The target was Rap1 GTPase-GDP dissociation stimulator 1 from Percomorphaceae, possibly a single domain of it: MENLREALEKLKLASTDSTTDSMETSLDCLLTALAQNNTEASRKMQGMGVLPLLPTLLSPQSSCTPKVANIIAEMAKNEFMRNPCVEAGLIPPLVQLLNSSDQEVLLQTGRALGNICYDSRK

The starting binder was a nanobody, numbered sequentially along its chain rather than by an antibody scheme: QVQLVESGGGLVQAGGSLRLSCTASGYYPNIYNMAWYRQAPGKERELVAAILSLGLTIYADSVKGRFTISRDNTKNTVSLQMDSLKPEDTAVYYCNAEAFDEETGNLYRFWGQGTQVTVSS

In silico complex, binder last:
Amino acid sequence: MENLREALEKLKLASTDSTTDSMETSLDCLLTALAQNNTEASRKMQGMGVLPLLPTLLSPQSSCTPKVANIIAEMAKNEFMRNPCVEAGLIPPLVQLLNSSDQEVLLQTGRALGNICYDSRK
Amino acid sequence: QVQLVESGGGLVQAGGSLRLSCTASGYYPNIYNMAWYRQAPGKERELVAAILSLGLTIYADSVKGRFTISRDNTKNTVSLQMDSLKPEDTAVYYCNAEAFDEETGNLYRFWGQGTQVTVSS
């Protein structure tokens, strides 16, 4: 969790500086934290106000987009995260990414949208 | 927990066919995203094909036109029909699923143990 807090602070800073290497490293750390304890990492990410930053990171031109979509898909595995993802404005940029020719982008975007919308589809 | 059991791997000559099957069993009856990944020695695990709850079917470029993913929701089974096999298709193939846990309201991602596919020239 100490590493998670540091990565989240760096991600918030990188989002203002637009540096790809710093952002990619932070995103990898977030994915690792989600893999270790998804619920705890998701709550920390929500509590640190990261969700509103994510729509801006879903650019079709960014090499980080598959990782950002993967993070969203992983957070949205938690029911308590699904409405916050909608409220953060993640659905429109995710829908746009369904037009991508990049198979990893398509996979993670499809997972993210499906997970965010899971309960509405039952 | 969900248990994923792969079958159908083996040795086949180039140009041949194999059909992989993966059956999900256990407590979580609502499997909704299923996929096949593969990992060749010394390489990273890569997506082969996925069938997602939104109706998306996704194939890696290297297998388009040769592989077909399908699922039978009544048996929680996903299959991968692999035609026109090439030596570069040689890998361990892993089944992956996302399942709904009714008790927690959360989705969980599960992996099978893998099945070896070997394509000889």
């Amino acid at each position: 969790m100490e590493n998670l807090r540091e990565a989240l602070e760096k991600l918030k800073l990188a989002s203002t500086d637009s540096t790809t290497d710093s952002m990619e490293t932070s995103l990898d750390c977030l994915l690792t934290a989600l893999a270790q304890n998804n619920t705890e990492a998701s709550r920390k990410m929500q509590g640190m106000g990261v969700l509103p930053l994510l729509p801006t990171l879903l650019s079709p031109q960014s090499s980080c987009t598959p990782k950002v979509a993967n993070i969203i898909a992983e957070m949205a595995k938690n029911e308590f995260m699904r409405n916050p993802c909608v409220e953060a404005g993640l659905i429109p940029p995710l829908v746009q990414l369904l037009n991508s020719s990049d198979q990893e982008v398509l996979l993670q975007t499809g997972r993210a949208l499906g997970n965010i919308c899971y309960d509405s589809r039952k | 927990q969900v248990q994923l059991v792969e079958s159908g791997g083996g040795l086949v000559q180039a140009g041949g066919s194999l059909r992989l099957s993966c059956t999900a069993s256990g407590y979580y009856p609502n499997i909704y995203n299923m996929a096949w990944y593969r990992q060749a020695p010394g390489k990273e695990r890569e997506l082969v094909a996925a069938i997602l709850s939104l109706g998306l079917t996704i194939y890696a470029d290297s297998v388009k036109g040769r592989f077909t993913i399908s699922r039978d929701n009544t048996k929680n089974t996903v299959s991968l029909q692999m035609d026109s096999l090439k030596p570069e298709d040689t890998a361990v193939y892993y089944c992956n699923a996302e399942a709904f846990d009714e008790e927690t309201g959360n989705l969980y991602r599960f992996w099978g143990q893998g099945t070896q596919v070997t394509v000889s020239s």

The site was largely helical. It comprised a charged stretch of the target (E74, K77, N78, E79, R82), a mostly nonpolar patch (L98, L106, L107, G110, L113, G114), and the nearby Q103, R111, N115 and Y118. All structures and binding outcomes were computational predictions, and none was measured in an assay. Each mutant was compared with the template, the best design up to that point. The first template was the starting nanobody, which could not be placed confidently on the target.

The binder was changed by A50→W and Y59→S in CDR2, with F100→L and N106→R in CDR3, and predicted binding was impaired. Neither design had a reliable pose, so no contacts could explain the loss. The template was kept.

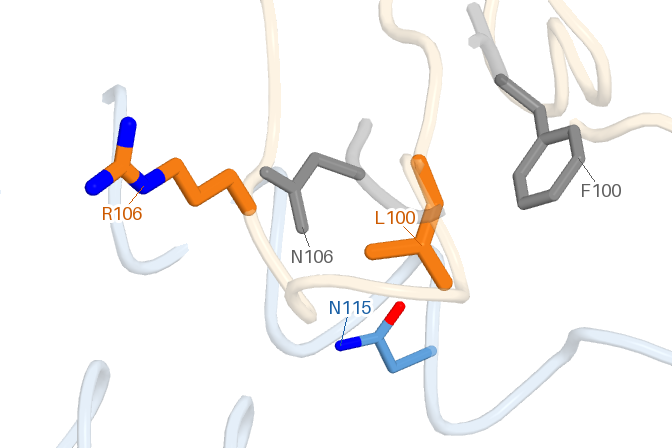
F100→L and N106→R near target N115, with the old binder laid onto the new pose (old side chains gray, new ones orange, target residues blue). In every panel, a dashed line is a polar contact in that particular model; the text goes by what most predictions agree on, which may be fewer bonds.

For the CDR1 mutant N30→D, the predicted result was a gain over the template. A credible pose emerged, in which D30 packed against and hydrogen-bonded to target Y118. A carboxylate is a good acceptor for a tyrosine hydroxyl, which may have helped anchor the loop. This mutant became the template.

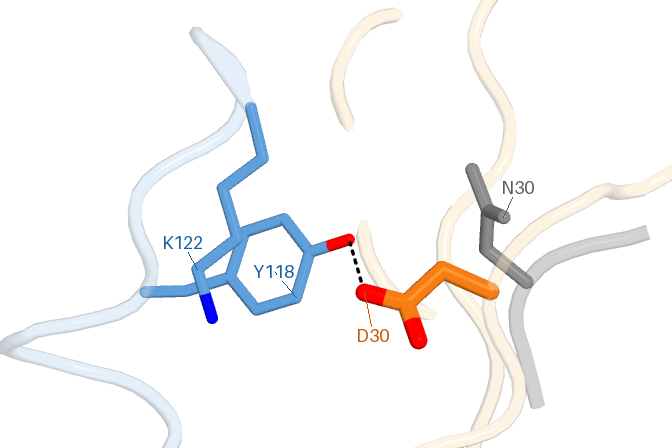
N30→D with target Y118 and K122.

With L52→I in CDR2, predicted affinity declined. The leucine had rested on target L107 and G110, whereas the mutant had no dependable pose. Branching closer to the backbone may have fitted this surface poorly, and L52 was retained.

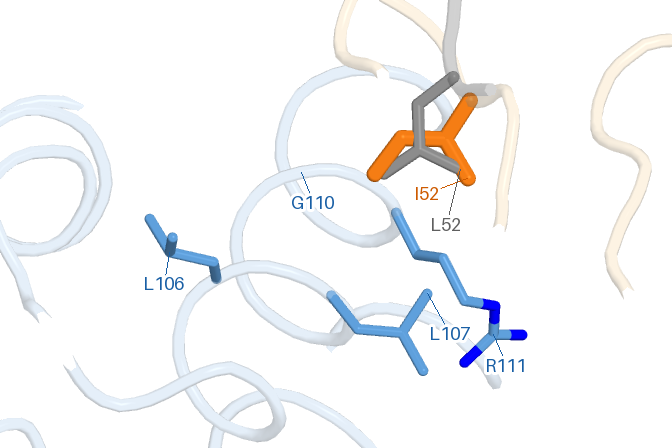
L52→I with target L106, L107, G110 and R111.

Where Y32→N in CDR1 and R109→D in CDR3 were made together, predicted affinity climbed sharply. N32 preserved the tyrosine's contacts with target N115 and Y118 and added a hydrogen bond to the G114 backbone. R109 had paired with target E74 but lay near the like-charged R111; D109 paired with K77 instead, although it lay near E74. Binder E98 also gained a salt bridge to K77, and binder N33 a hydrogen bond to N115. The richer polar network plausibly explained the gain, though neither mutation could be credited alone. Both were carried forward.

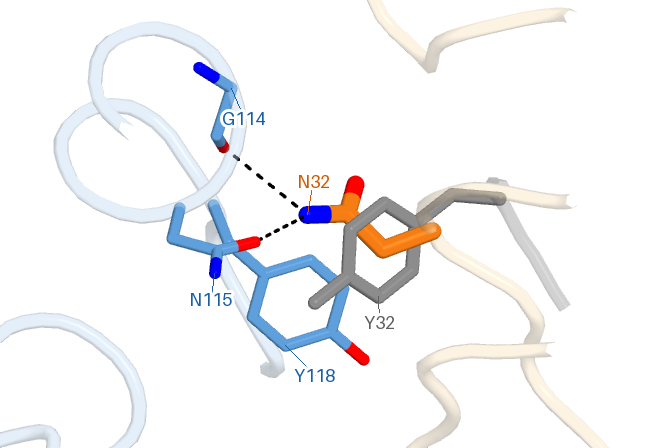
Y32→N with target G114, N115 and Y118.

Taken on its own, E98→Y in CDR3 appeared to disfavor binding strongly in the model. The glutamate had formed salt bridges with target K77 and R111. Tyrosine packed on K77 and N115 and hydrogen-bonded to R111, but offered no charge, and binder N32 lost its hydrogen bonds. An acid seemed to suit this basic pair despite the neighboring E74, and E98 stayed.

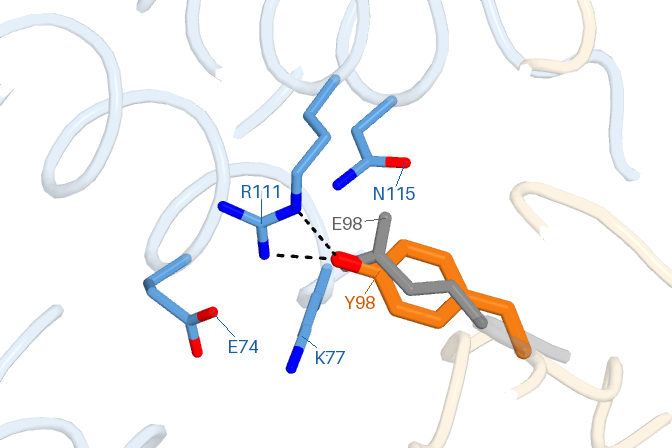
E98→Y with target E74, K77, R111 and N115.

The CDR3 mutations L107→Y and D109→R were followed by a severe impairment of predicted binding. Binder L107 had lain against target K77, N115 and Y118, and D109 had paired with K77, but the mutant could not be positioned with confidence. Crowding by the ring, charge reversal beside K77, or both may have been responsible. Neither mutation was adopted.

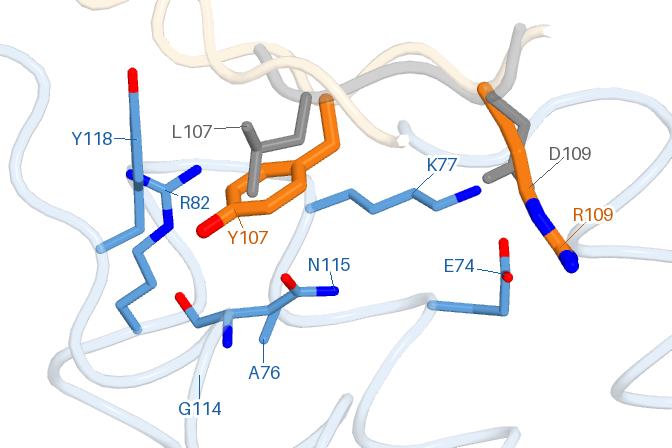
L107→Y and D109→R, laid onto the earlier design's pose, with target E74, K77, N115 and Y118 among the residues drawn.

For the binder mutant L107→A, the predicted result was approximate parity with the template. Alanine gave up the packing on target N115 and Y118 but kept the backbone-to-backbone hydrogen bond with K77. Binder N32 and N33 lost contacts, while F100 and G105 gained some. The leucine side chain thus seemed dispensable, although the template remained unchanged.

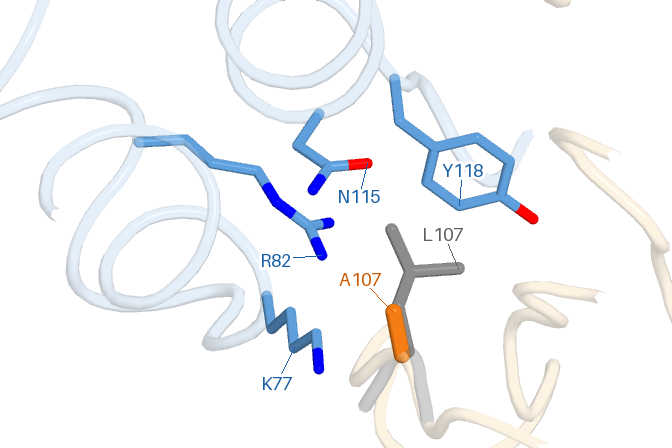
L107→A with target K77, R82, N115 and Y118.

With N33→H, A50→G, Y59→T and L107→I, spread over all three CDRs, predicted affinity fell. H33 packed on target R111 instead of hydrogen-bonding to N115, and I107 exchanged packing on Y118 for R82. G50 lost a marginal contact, while T59 made a backbone hydrogen bond to target Q103. The cause could not be isolated, and the mutant was discarded.

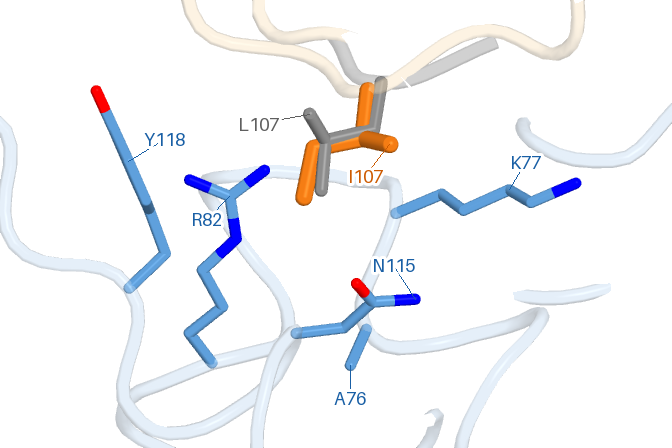
L107→I with target A76, K77, R82, N115 and Y118.

Where Y108→D was made in CDR3, predicted affinity rose. Neither residue touched the target consistently, so contacts did not explain the improvement; an effect on loop conformation or overall charge was possible. D108 entered the template.

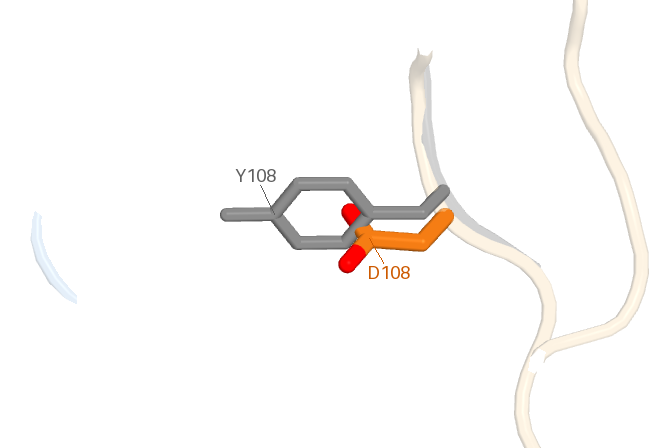
Y108→D, with no target residue close enough to be drawn.

By itself, L54→T in CDR2 appeared to weaken modelled binding. Leucine had packed against target L113 and G114, whereas the shorter, more polar threonine made no lasting contact. This patch probably required a longer nonpolar side chain, and L54 was kept.

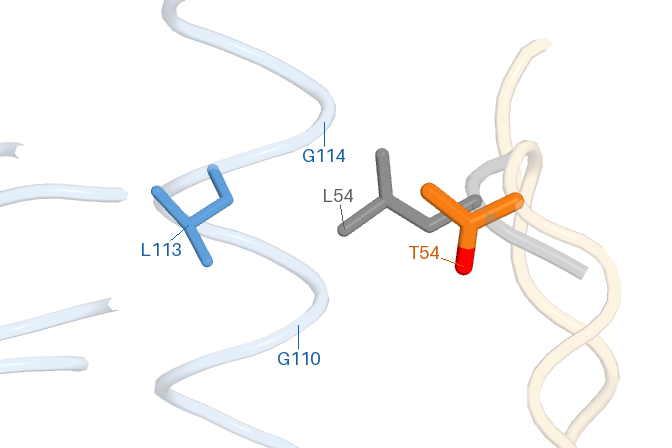
L54→T with target G110, L113 and G114.

Changing the binder by Y59→S alone had essentially no net effect on predicted binding. Both residues only grazed target Q103, suggesting that the ring contributed little. The template kept its tyrosine.

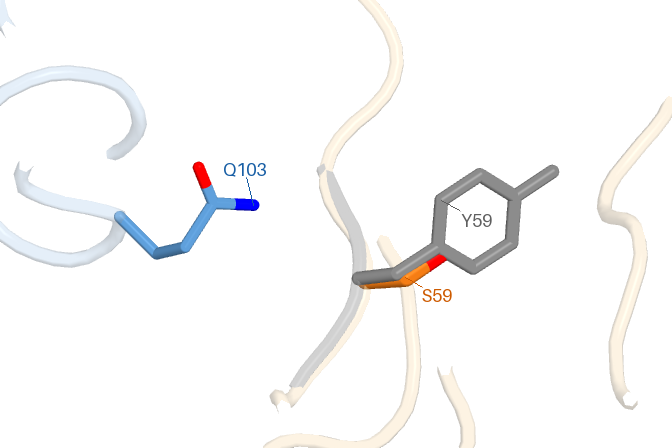
Y59→S with target Q103.

For the CDR3 mutant carrying F100→M and L107→I, the prediction was a loss relative to the template. M100 still packed on target Y118 but no longer on S120, and I107 lost its contact with Y118. Binder N32 and N33 also lost hydrogen bonds, but the same losses had been tolerated with L107→A. Poorer packing around Y118 was therefore only a tentative explanation, and both mutations were dropped.

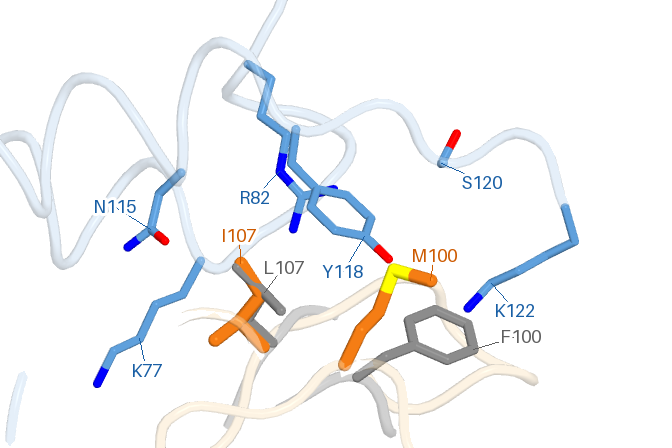
L107→I and F100→M with target K77, R82, N115, Y118, S120 and K122.

With Y28→F, D30→E and N33→Q in CDR1, and Y59→W in CDR2, predicted affinity decreased. F28 lost a faint contact with target S120, and W59 merely brushed Q103. E30 kept the hydrogen bond to Y118 but not the packing, while Q33 lay on R111 instead of bonding to N115. The shorter polar residues may have fitted better, and the template was retained.

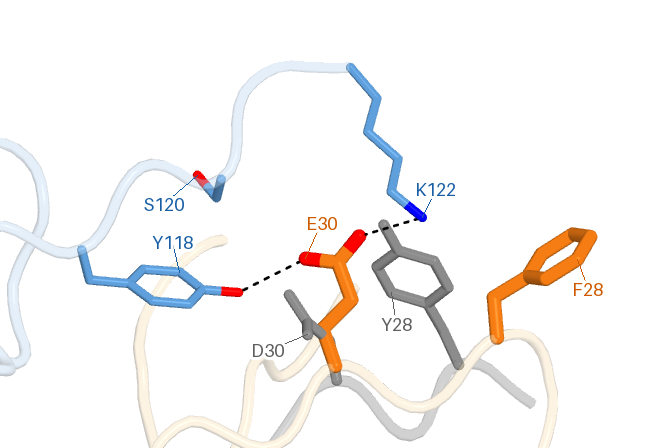
D30→E and Y28→F with target Y118, S120 and K122.

Where N32→F, S53→N, Y59→K and N106→L were combined, predicted affinity dropped steeply. F32 packed on target G114, N115 and Y118 but could not reproduce the asparagine's hydrogen bonds. Similarly, L106 still touched target N78 but lost the bond to the E79 backbone. Binder positions 53 and 59 remained peripheral. Replacing amides with hydrocarbon at polar contacts was the likeliest cause, and none of these mutations was kept.

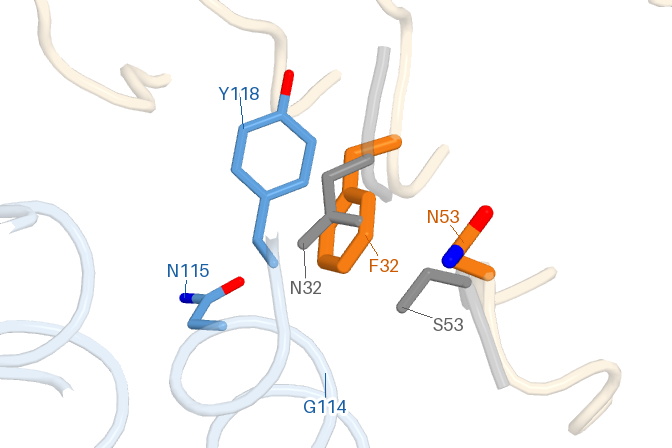
N32→F and S53→N with target G114, N115 and Y118.

Taken together, P29→S, L52→P, T57→Y and L107→S appeared to favor binding in the model. S29 hydrogen-bonded to target Y118, as binder D30 ceased to do so. P52 maintained the packing on G110, and Y57 just reached Q103. S107 kept the backbone bond to K77 and replaced nonpolar packing with a hydrogen bond to N115, while binder N32 shifted its backbone partner from G114 to R111. The serine hydroxyls may have suited this polar surface, though no mutation was tested separately. The whole set passed into the template.

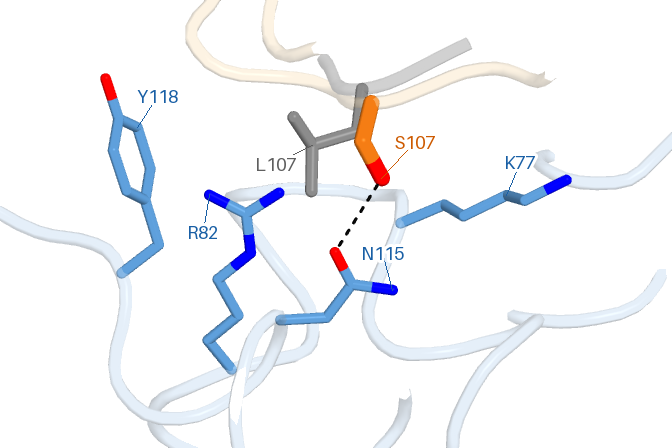
L107→S with target K77, R82, N115 and Y118.

The CDR2 mutations L54→M and L56→Y left predicted binding about the same. M54 stayed on target L113, exchanging G110 for G114 and C117, while position 56 made only glancing contact before and after. Methionine apparently supplied the nonpolar reach that threonine had lacked. The template was not replaced.

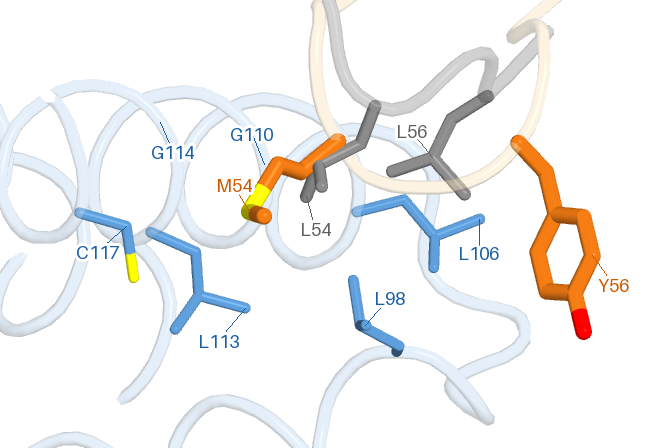
L54→M and L56→Y with target L98, L106, G110, L113, G114 and C117.

For the mutant carrying Y57→F, Y59→E, N106→H and D109→G, the predicted result was a large loss. F57 lost a marginal contact with target Q103, although E59 kept the backbone bond to it. H106 packed on N78 instead of bonding to the E79 backbone, and G109 abolished the salt bridge to K77. Binder E98 and S107 also lost their bonds to N115. Disruption of the CDR3 polar network probably dominated, and the mutant was set aside.

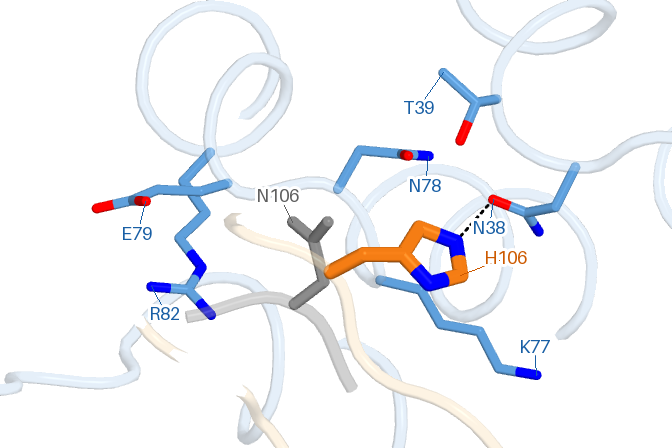
N106→H with target N38, T39, K77, N78, E79 and R82.

The best design overall therefore carried P29→S, N30→D, Y32→N, L52→P, T57→Y, L107→S, Y108→D and R109→D. It had a confidently modelled interface and was predicted to bind far better than the starting nanobody. Its sequence was: QVQLVESGGGLVQAGGSLRLSCTASGYYSDINNMAWYRQAPGKERELVAAIPSLGLYIYADSVKGRFTISRDNTKNTVSLQMDSLKPEDTAVYYCNAEAFDEETGNSDDFWGQGTQVTVSS

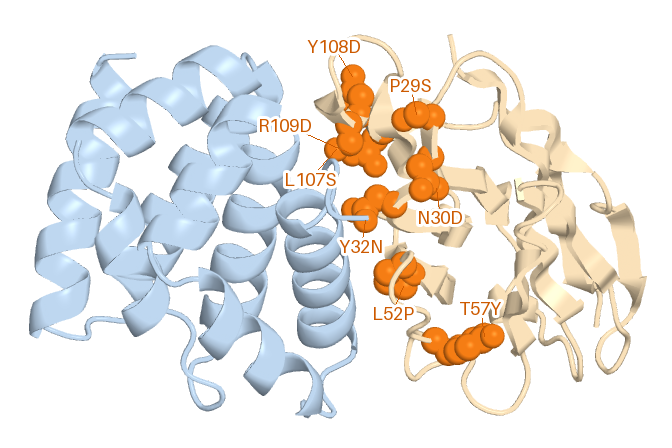
The final complex, with the target pale blue, the binder pale orange, and side chains that differ from the start as orange spheres.

Overall, the predictions favored acidic residues at binder positions 98 and 109, facing target R111 and K77. They also favored compact polar residues at 29, 30, 32, 106 and 107, which engaged target Y118, N115 and exposed backbone groups, although much of this evidence came from combined mutations. Binder F100 packed on target N115 and Y118, while P52, I58 and a long nonpolar side chain at 54 covered the patch from target L106 to L113. Aspartate was preferred to tyrosine at 108 without direct contact, and position 59 tolerated a much smaller side chain. The predictions argued against isoleucine at 52, threonine at 54 and tyrosine at 98 and, less directly, against removing the acid at 109 or trading the hydrogen bonds at 32 and 106 for bulk.